Researcher: The target is energy transducer TonB from Burkholderiales, possibly just one domain of it: MASHRFSLALTGSLLATLAFTTAVPAQAQTAQAAAVSSAETPKAYKVDAARHIYRVYADKIFKGKLPPLVHAIVVLEVDLDANGQVRDILMIRVPTHAPDVTATVRKMIQAASPLPAPRRLGGTKFTEVWLVDKSGRFQLDTLTEGQL

The starting nanobody, numbered sequentially like the target, is: DVQLVESGGGSVQAGGSLRLSCAASGKLPDTTVRGWFRQAPGKEREGVAAGMAISSFRYYADSVKGRFTVSLDNAENTVYLQMNSLKPEDTALYYCAAQDSEYGISLDPSHYDYWGQGTQVTVSS

Modelled complex:
């Protein structure tokens, strides 16, 4: 029964607050949290989500019209909390010939979390279609530029 | 096991229009790729148009782009091909097909699992 040193641990927690300030993490989080969606429906929200994904992965976007044969299509549902944190990704259709694409798309969505906060919806879900070229670049169906 | 039935084929003069329909015997998921193909005498079967209900993306062969429109009515479990400005070169047996989808959207016939019996389109000059 040496519980008196645990009171010192609570004191150490107060010292931890001094040692772990500070401005940089909060400022970075505040800048990212500026991405708030005003969408009032899940359909409208998926446009804001798609644009966020395009900002995060600008160097991976397939620019222009897609080729006649799209290498892989991933259909999924993203489940978000009210702050835009990704809670779950349900894979609805996956390209069995390209399981690496499925894994990459899942990781990309997880790494893009948080998405713009769906403030008017609370937690929400939306479906998206990822059109992935053999180069590894992609378009989202919501923002597709069409095909050749 | 899914059965596909085409209808709407027939004869028309050049410049005319036809609308083909393809009904499926059972409900197909929104993610199913539905396609239209055609085969003229002495030619290989070629892809015409494809799409799926969950996506706005549609794919067309260059030879029909701007003249043909594929659309999907998921409530009726039916895919349509609106064919406008028809040319004698469009004369063919037209098939609808559905993919059990291990591939992307494709106009390669070998990627499709279910096929209709075909409906004849004849365009006279």

Modeller: All structures and binding outcomes here are computed, not measured.

Researcher: In the binder's CDR2, Y59 rests against target P68 and Q147, with a backbone hydrogen bond to Q147. What does Y59→F do?

Modeller: The modelled interaction is essentially unchanged, so Y59 stays. F59 touches target P68, V70 and Q147 without that bond, suggesting the hydroxyl matters little in this setting.

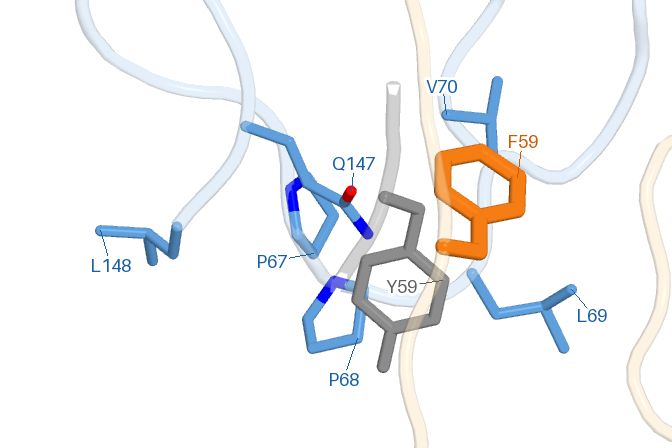
Y59→F beside target P68, V70 and Q147, with the old side chain gray, the new one orange and target residues blue. Only one of the repeated predictions is pictured each time, with dashes for its possible hydrogen bonds; the text follows the consensus of the predictions, so the two can differ.

Researcher: Binder S56, also in CDR2, hydrogen-bonds to target D141 through both backbone and side chain. What about S56→G?

Modeller: It underperforms in silico and is dropped. No reliable bound arrangement emerges. Glycine removes the hydroxyl and loosens the backbone, either of which could undermine the hold on D141.

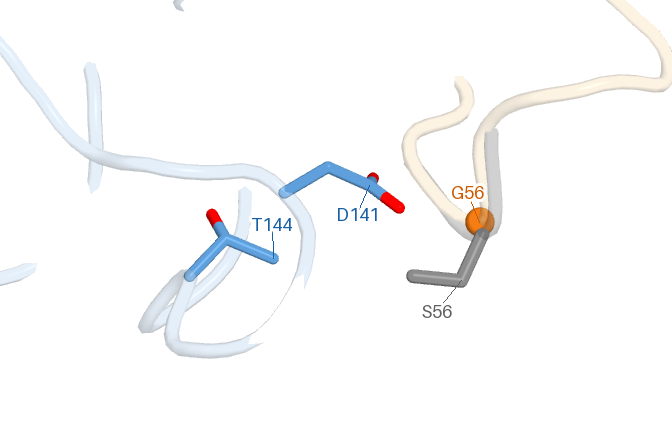
S56→G near target D141 and T144.

Researcher: In CDR1, T31 touches target V75 and R93, and its backbone bonds to R93. And T31→D?

Modeller: It performs about equally in silico, so T31 remains. D31 keeps the R93 contacts but loses V75. A negative charge beside that arginine brings no evident net benefit.

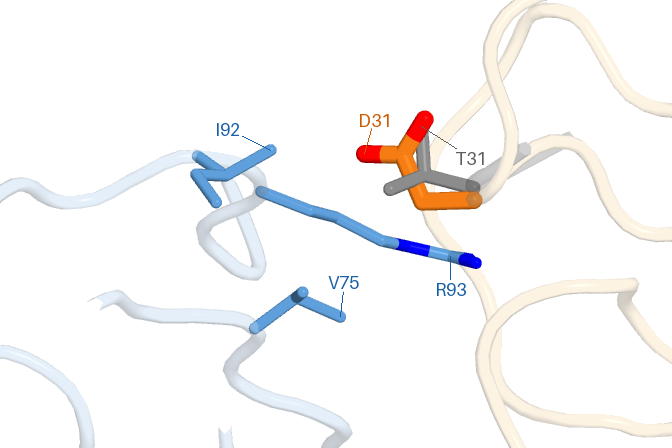
T31→D near target V75, I92 and R93.

Researcher: CDR3's E102 lies against target T96 and hydrogen-bonds to it. How does E102→K fare?

Modeller: The modelled interaction gets stronger, and this becomes the working design. K102 lies along target R93, while binder Y60 gains a backbone bond to target Q147. Pairing two positive residues is not an obvious gain, so lysine's long hydrocarbon stem or the distant bond may be responsible.

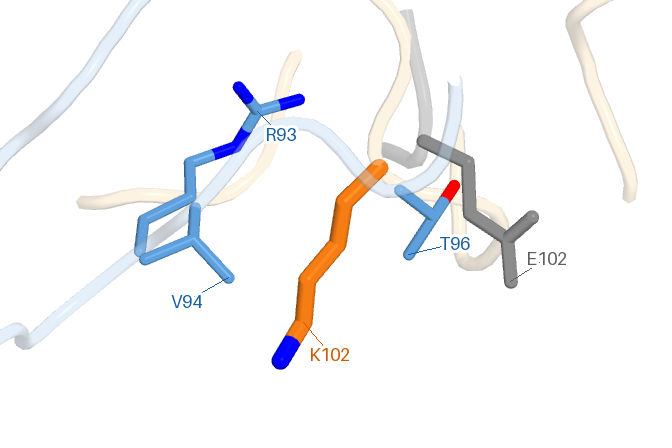
E102→K near target R93, V94 and T96.

Researcher: Further along CDR3, I105 sits against target I73. What happens with I105→L?

Modeller: This is computed to be favorable and joins the working design. L105 touches target V70 and forms a backbone-to-backbone hydrogen bond with it. Leucine branches further from the backbone than isoleucine, which may let the chains approach. Binder K102 also trades its R93 contact for a backbone bond to target H97.

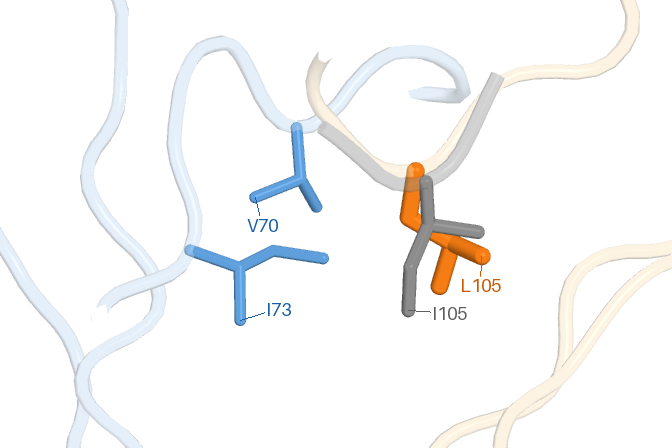
I105→L beside target V70 and I73.

Researcher: Next is V33→I + S56→T + Y59→I. V33, in CDR1, only grazes target I73 and R93, and S56 bonds to D141. Y59 now lies along target P67–V70 and Q147, bonding to the backbone of P67 and V70.

Modeller: The variant outperforms the working design by a wide margin in silico and replaces it. I33 meets target R93, T56 keeps the D141 bonds, and I59 touches only P68. Binder K102 returns to R93, and framework K65 gains contacts with target Q147 and L148. A smaller residue 59 may let the surfaces settle together, but no single mutation can take the credit.

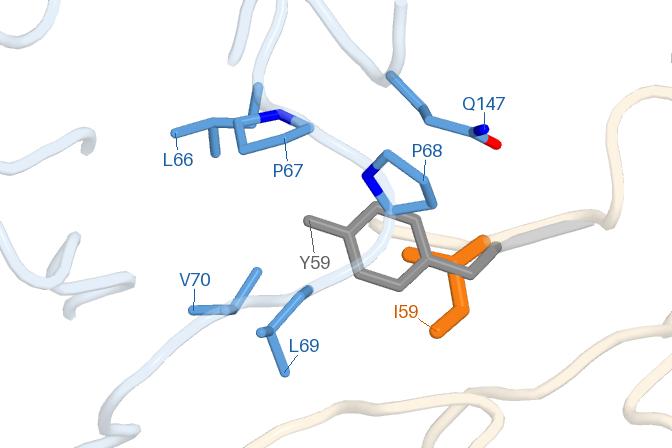
Y59→I beside target L66–V70 and Q147.

Researcher: Binder L105 now touches target V70 and I73, keeping its backbone bond to V70. What about L105→P?

Modeller: The modelled interaction gets much weaker, so leucine stays. P105 retains only I73. Proline has no backbone NH to donate and constrains the loop, which probably explains losing V70. Binder K102 also loses its R93 contact and a backbone bond to target T96.

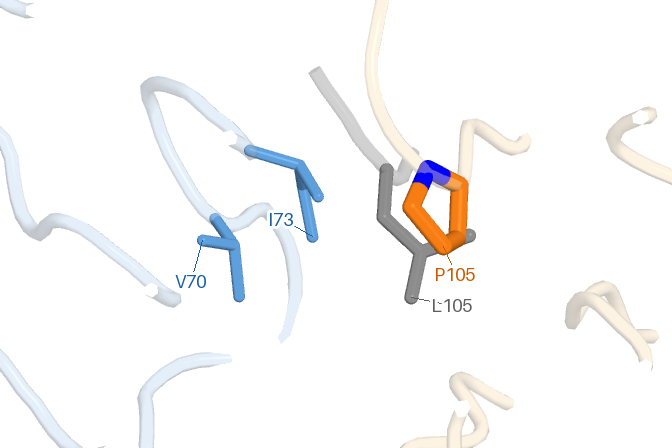
L105→P beside target V70 and I73.

Researcher: Consider T31→Q + M52→Y + F57→H. T31 meets target V75 and R93, and CDR2's M52 touches I73. F57, in the same loop, nestles among target L66, V70, L131, T144, G146 and Q147, with a backbone bond to D141.

Modeller: That is computed to be highly unfavorable and is discarded. With no dependable placement of the binder, the cause is uncertain. Histidine may be too polar for the largely hydrophobic pocket, or the larger residues at 31 and 52 may crowd the interface.

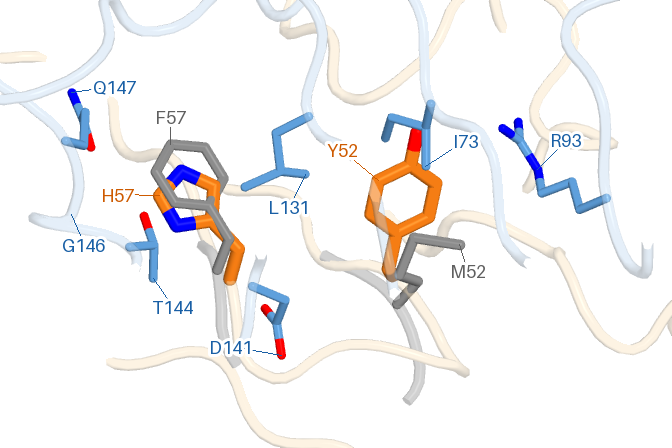
F57→H and M52→Y laid onto the earlier design's pose, near target I73, R93, L131, D141 and Q147.

Researcher: And I33→N + Y103→F + S106→I? I33 contacts target R93. In CDR3, Y103 touches target H97 and bonds to R93 through its backbone, while S106 just brushes P68 and L69.

Modeller: It underperforms severely in silico and is set aside. N33 hydrogen-bonds to target R93, F103 keeps H97, and I106 meets L69. However, binder Y103's bond to R93 disappears, as does that of Q99. The arrangement around the arginine seems disturbed, though the mutations' effects cannot be separated.

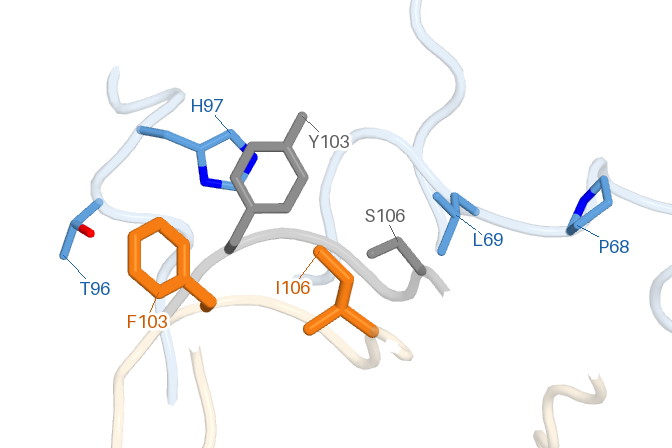
Y103→F and S106→I near target P68, L69, T96 and H97.

Researcher: What does F57→L do alone, given that the binder's ring spans the pocket from target L66 and V70 across to L131 and Q147?

Modeller: It makes the modelled interaction much weaker, and F57 is retained. Leucine reaches target L131, G146 and Q147 but loses L66, V70, T144 and the D141 bond. Neighboring binder residues lose contacts too. Hydrophobicity alone appears insufficient: the pocket probably needs the broad, flat ring.

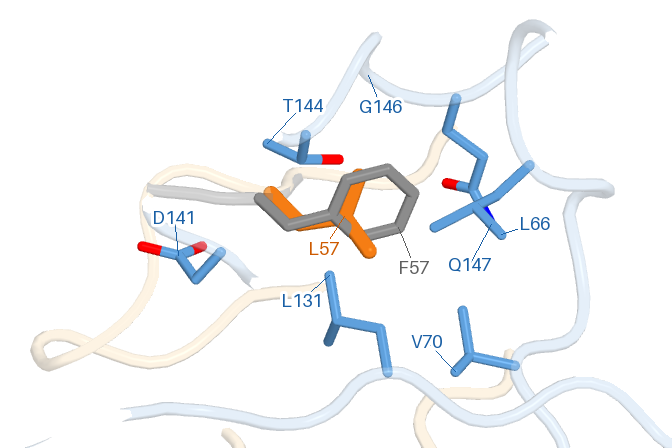
F57→L among target L66, V70, L131, D141, T144, G146 and Q147.

Researcher: Within CDR2, I54 touches target V75, T56 bonds to D141, and F57 fills that pocket. How about I54→W + T56→H + F57→M?

Modeller: The combination is computed to be very unfavorable and is not kept. W54 adds target I92 and T127, H56 still bonds to D141, and M57 keeps much of the pocket but loses V70 and its D141 bond. Binder S55 loses target V129, and K65 loses contacts with the target's tail. The added bulk may displace the loop, or the missing ring may be to blame.

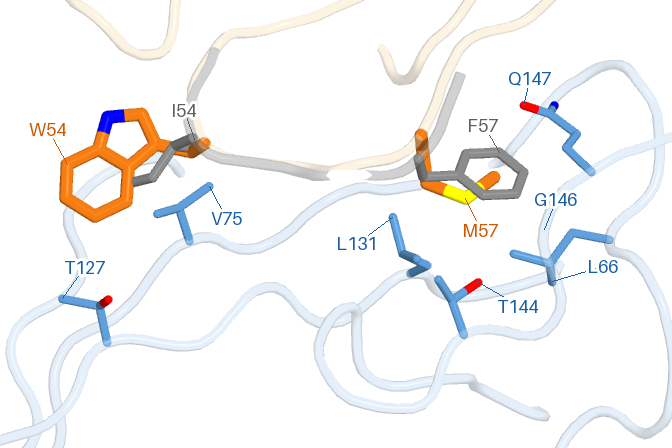
F57→M and I54→W near target L66, V75, T127, L131 and Q147.

Researcher: From the same contacts with target V75, D141 and the pocket, what about I54→Y + T56→R + F57→H?

Modeller: In silico it underperforms badly, so the working design stands. The binder finds no convincing position. Arginine could in principle pair with target D141, but these changes together probably spoil the loop's fit.

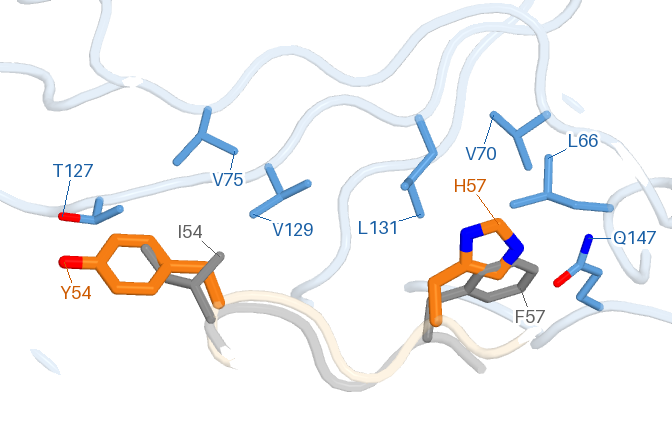
F57→H and I54→Y near target V70, V75, T127, V129 and L131.

Researcher: CDR2's S55 touches target V129 and hydrogen-bonds to D141. What follows from S55→T?

Modeller: A much weaker modelled interaction, so serine stays. T55 keeps both contacts, which leaves the result unexplained locally. Elsewhere, binder F57, K65 and Q99 lose bonds to target D141, Q147 and R93, respectively. The extra methyl may shift a tightly fitted loop.

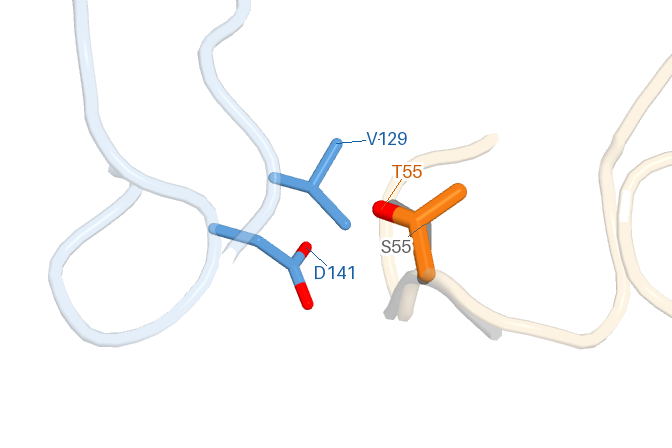
S55→T beside target V129 and D141.

Researcher: Now take I33→V + I59→Y + K102→R. I33 touches target R93, I59 touches P68, and K102 lies along R93 with a backbone bond to T96.

Modeller: This is computed to be strongly unfavorable and is left behind. V33 hardly reaches target R93, and R102 leaves it while bonding to T96 and H97. Y59 makes extensive contacts along target P67–V70, yet binder F57 loses its D141 bond and K65 loses contacts with Q147 and L148. More contacts at one residue may come at the expense of the overall fit.

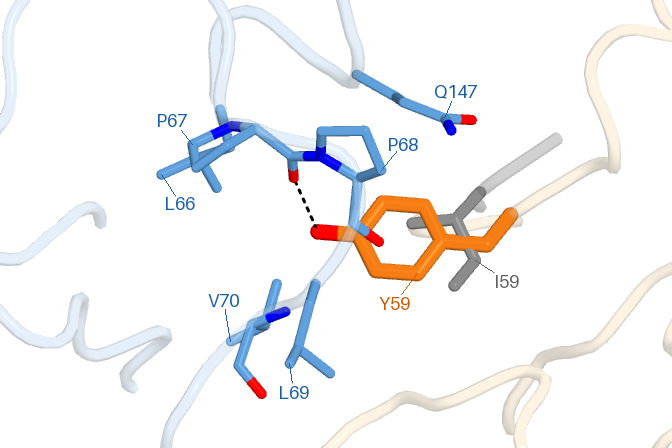
I59→Y beside target L66–V70 and Q147.

Researcher: Binder S106 only skims target P68 and L69. Does S106→T matter?

Modeller: It is computed to be roughly neutral, and S106 remains. T106 just grazes L69, so this peripheral position probably has room for the methyl.

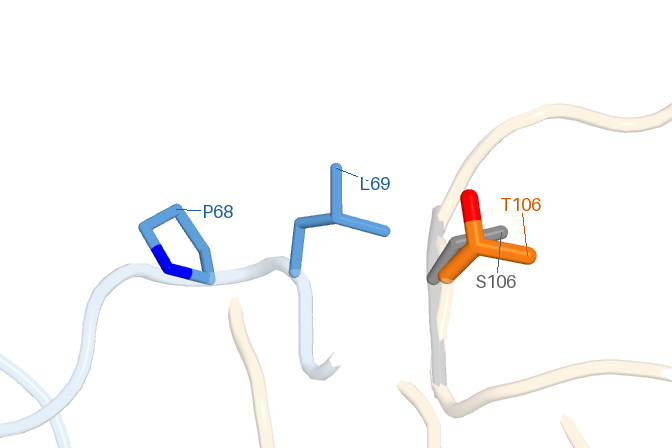
S106→T near target P68 and L69.

Researcher: And I54→M, where the binder's isoleucine rests against target V75?

Modeller: The modelled interaction holds about steady, so I54 stays. M54 keeps V75 and adds T127, while binder M52 shifts from target I73 to V75 and V129. This strand surface seems to accept either aliphatic shape.

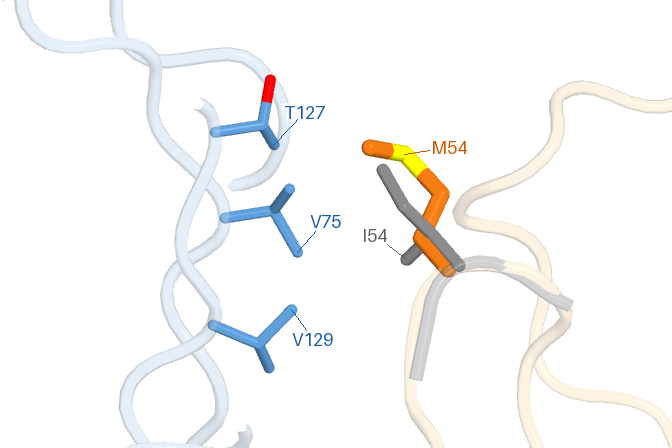
I54→M near target V75, T127 and V129.

Researcher: What about T56→G + F57→L + L105→I? T56 bonds to target D141, F57 occupies the pocket, and L105 touches V70 and I73 while bonding to V70.

Modeller: The variant underperforms heavily in silico and is not adopted. G56 keeps only the backbone bond to D141, L57 loses V70, T144 and its D141 bond, and I105 retains only I73. Each of these residues also fares worse in an earlier single-mutation comparison, so all may contribute.

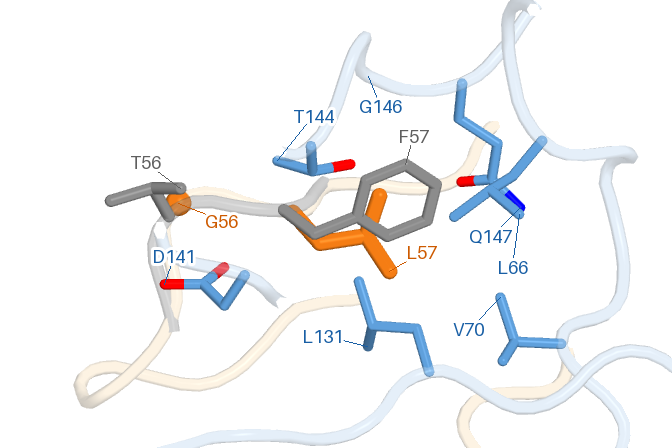
F57→L and T56→G near target L66, V70, L131, D141 and Q147.

Researcher: Which design is best overall?

Modeller: The one carrying V33→I + S56→T + Y59→I + E102→K + I105→L. Its modelled interaction is much stronger than the starting nanobody's, with a confidently predicted interface.

Its sequence is: DVQLVESGGGSVQAGGSLRLSCAASGKLPDTTIRGWFRQAPGKEREGVAAGMAISTFRIYADSVKGRFTVSLDNAENTVYLQMNSLKPEDTALYYCAAQDSKYGLSLDPSHYDYWGQGTQVTVSS

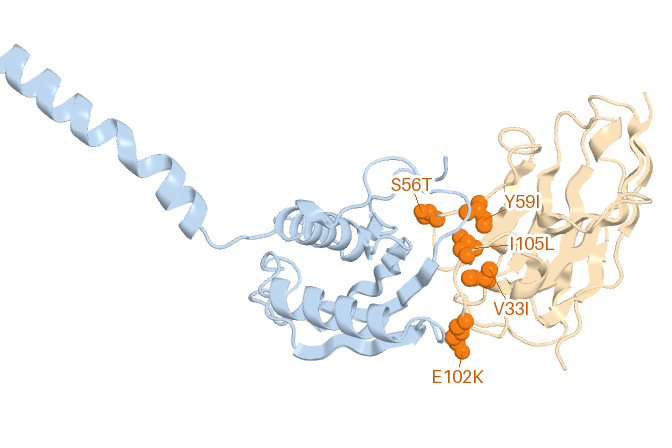
The final complex, with the target pale blue, the binder pale orange and side chains that differ from the start as orange spheres.

Researcher: So what does this target want from a binder?

Modeller: The predictions favor a closely fitted CDR2: phenylalanine at 57 in the pocket lined by target L66, V70 and L131, with serine at 55 and a small hydroxyl residue at 56 bonding to target D141. At 54, isoleucine or methionine suits target V75.

In CDR3, they favor leucine at 105, whose backbone pairs with target V70, and lysine over glutamate at 102. Target R93 is another hub, met by binder T31, I33, Q99, K102 and Y103, while framework Y60 and K65 hold the target's tail at Q147 and L148. Isoleucines at 33 and 59 belong to the best combination, though neither is tested alone.

The predictions argue against leucine at 57, glycine at 56, threonine at 55 and proline at 105. Combinations that put bulky residues into CDR2 while replacing F57 also fare poorly, even where they add contacts.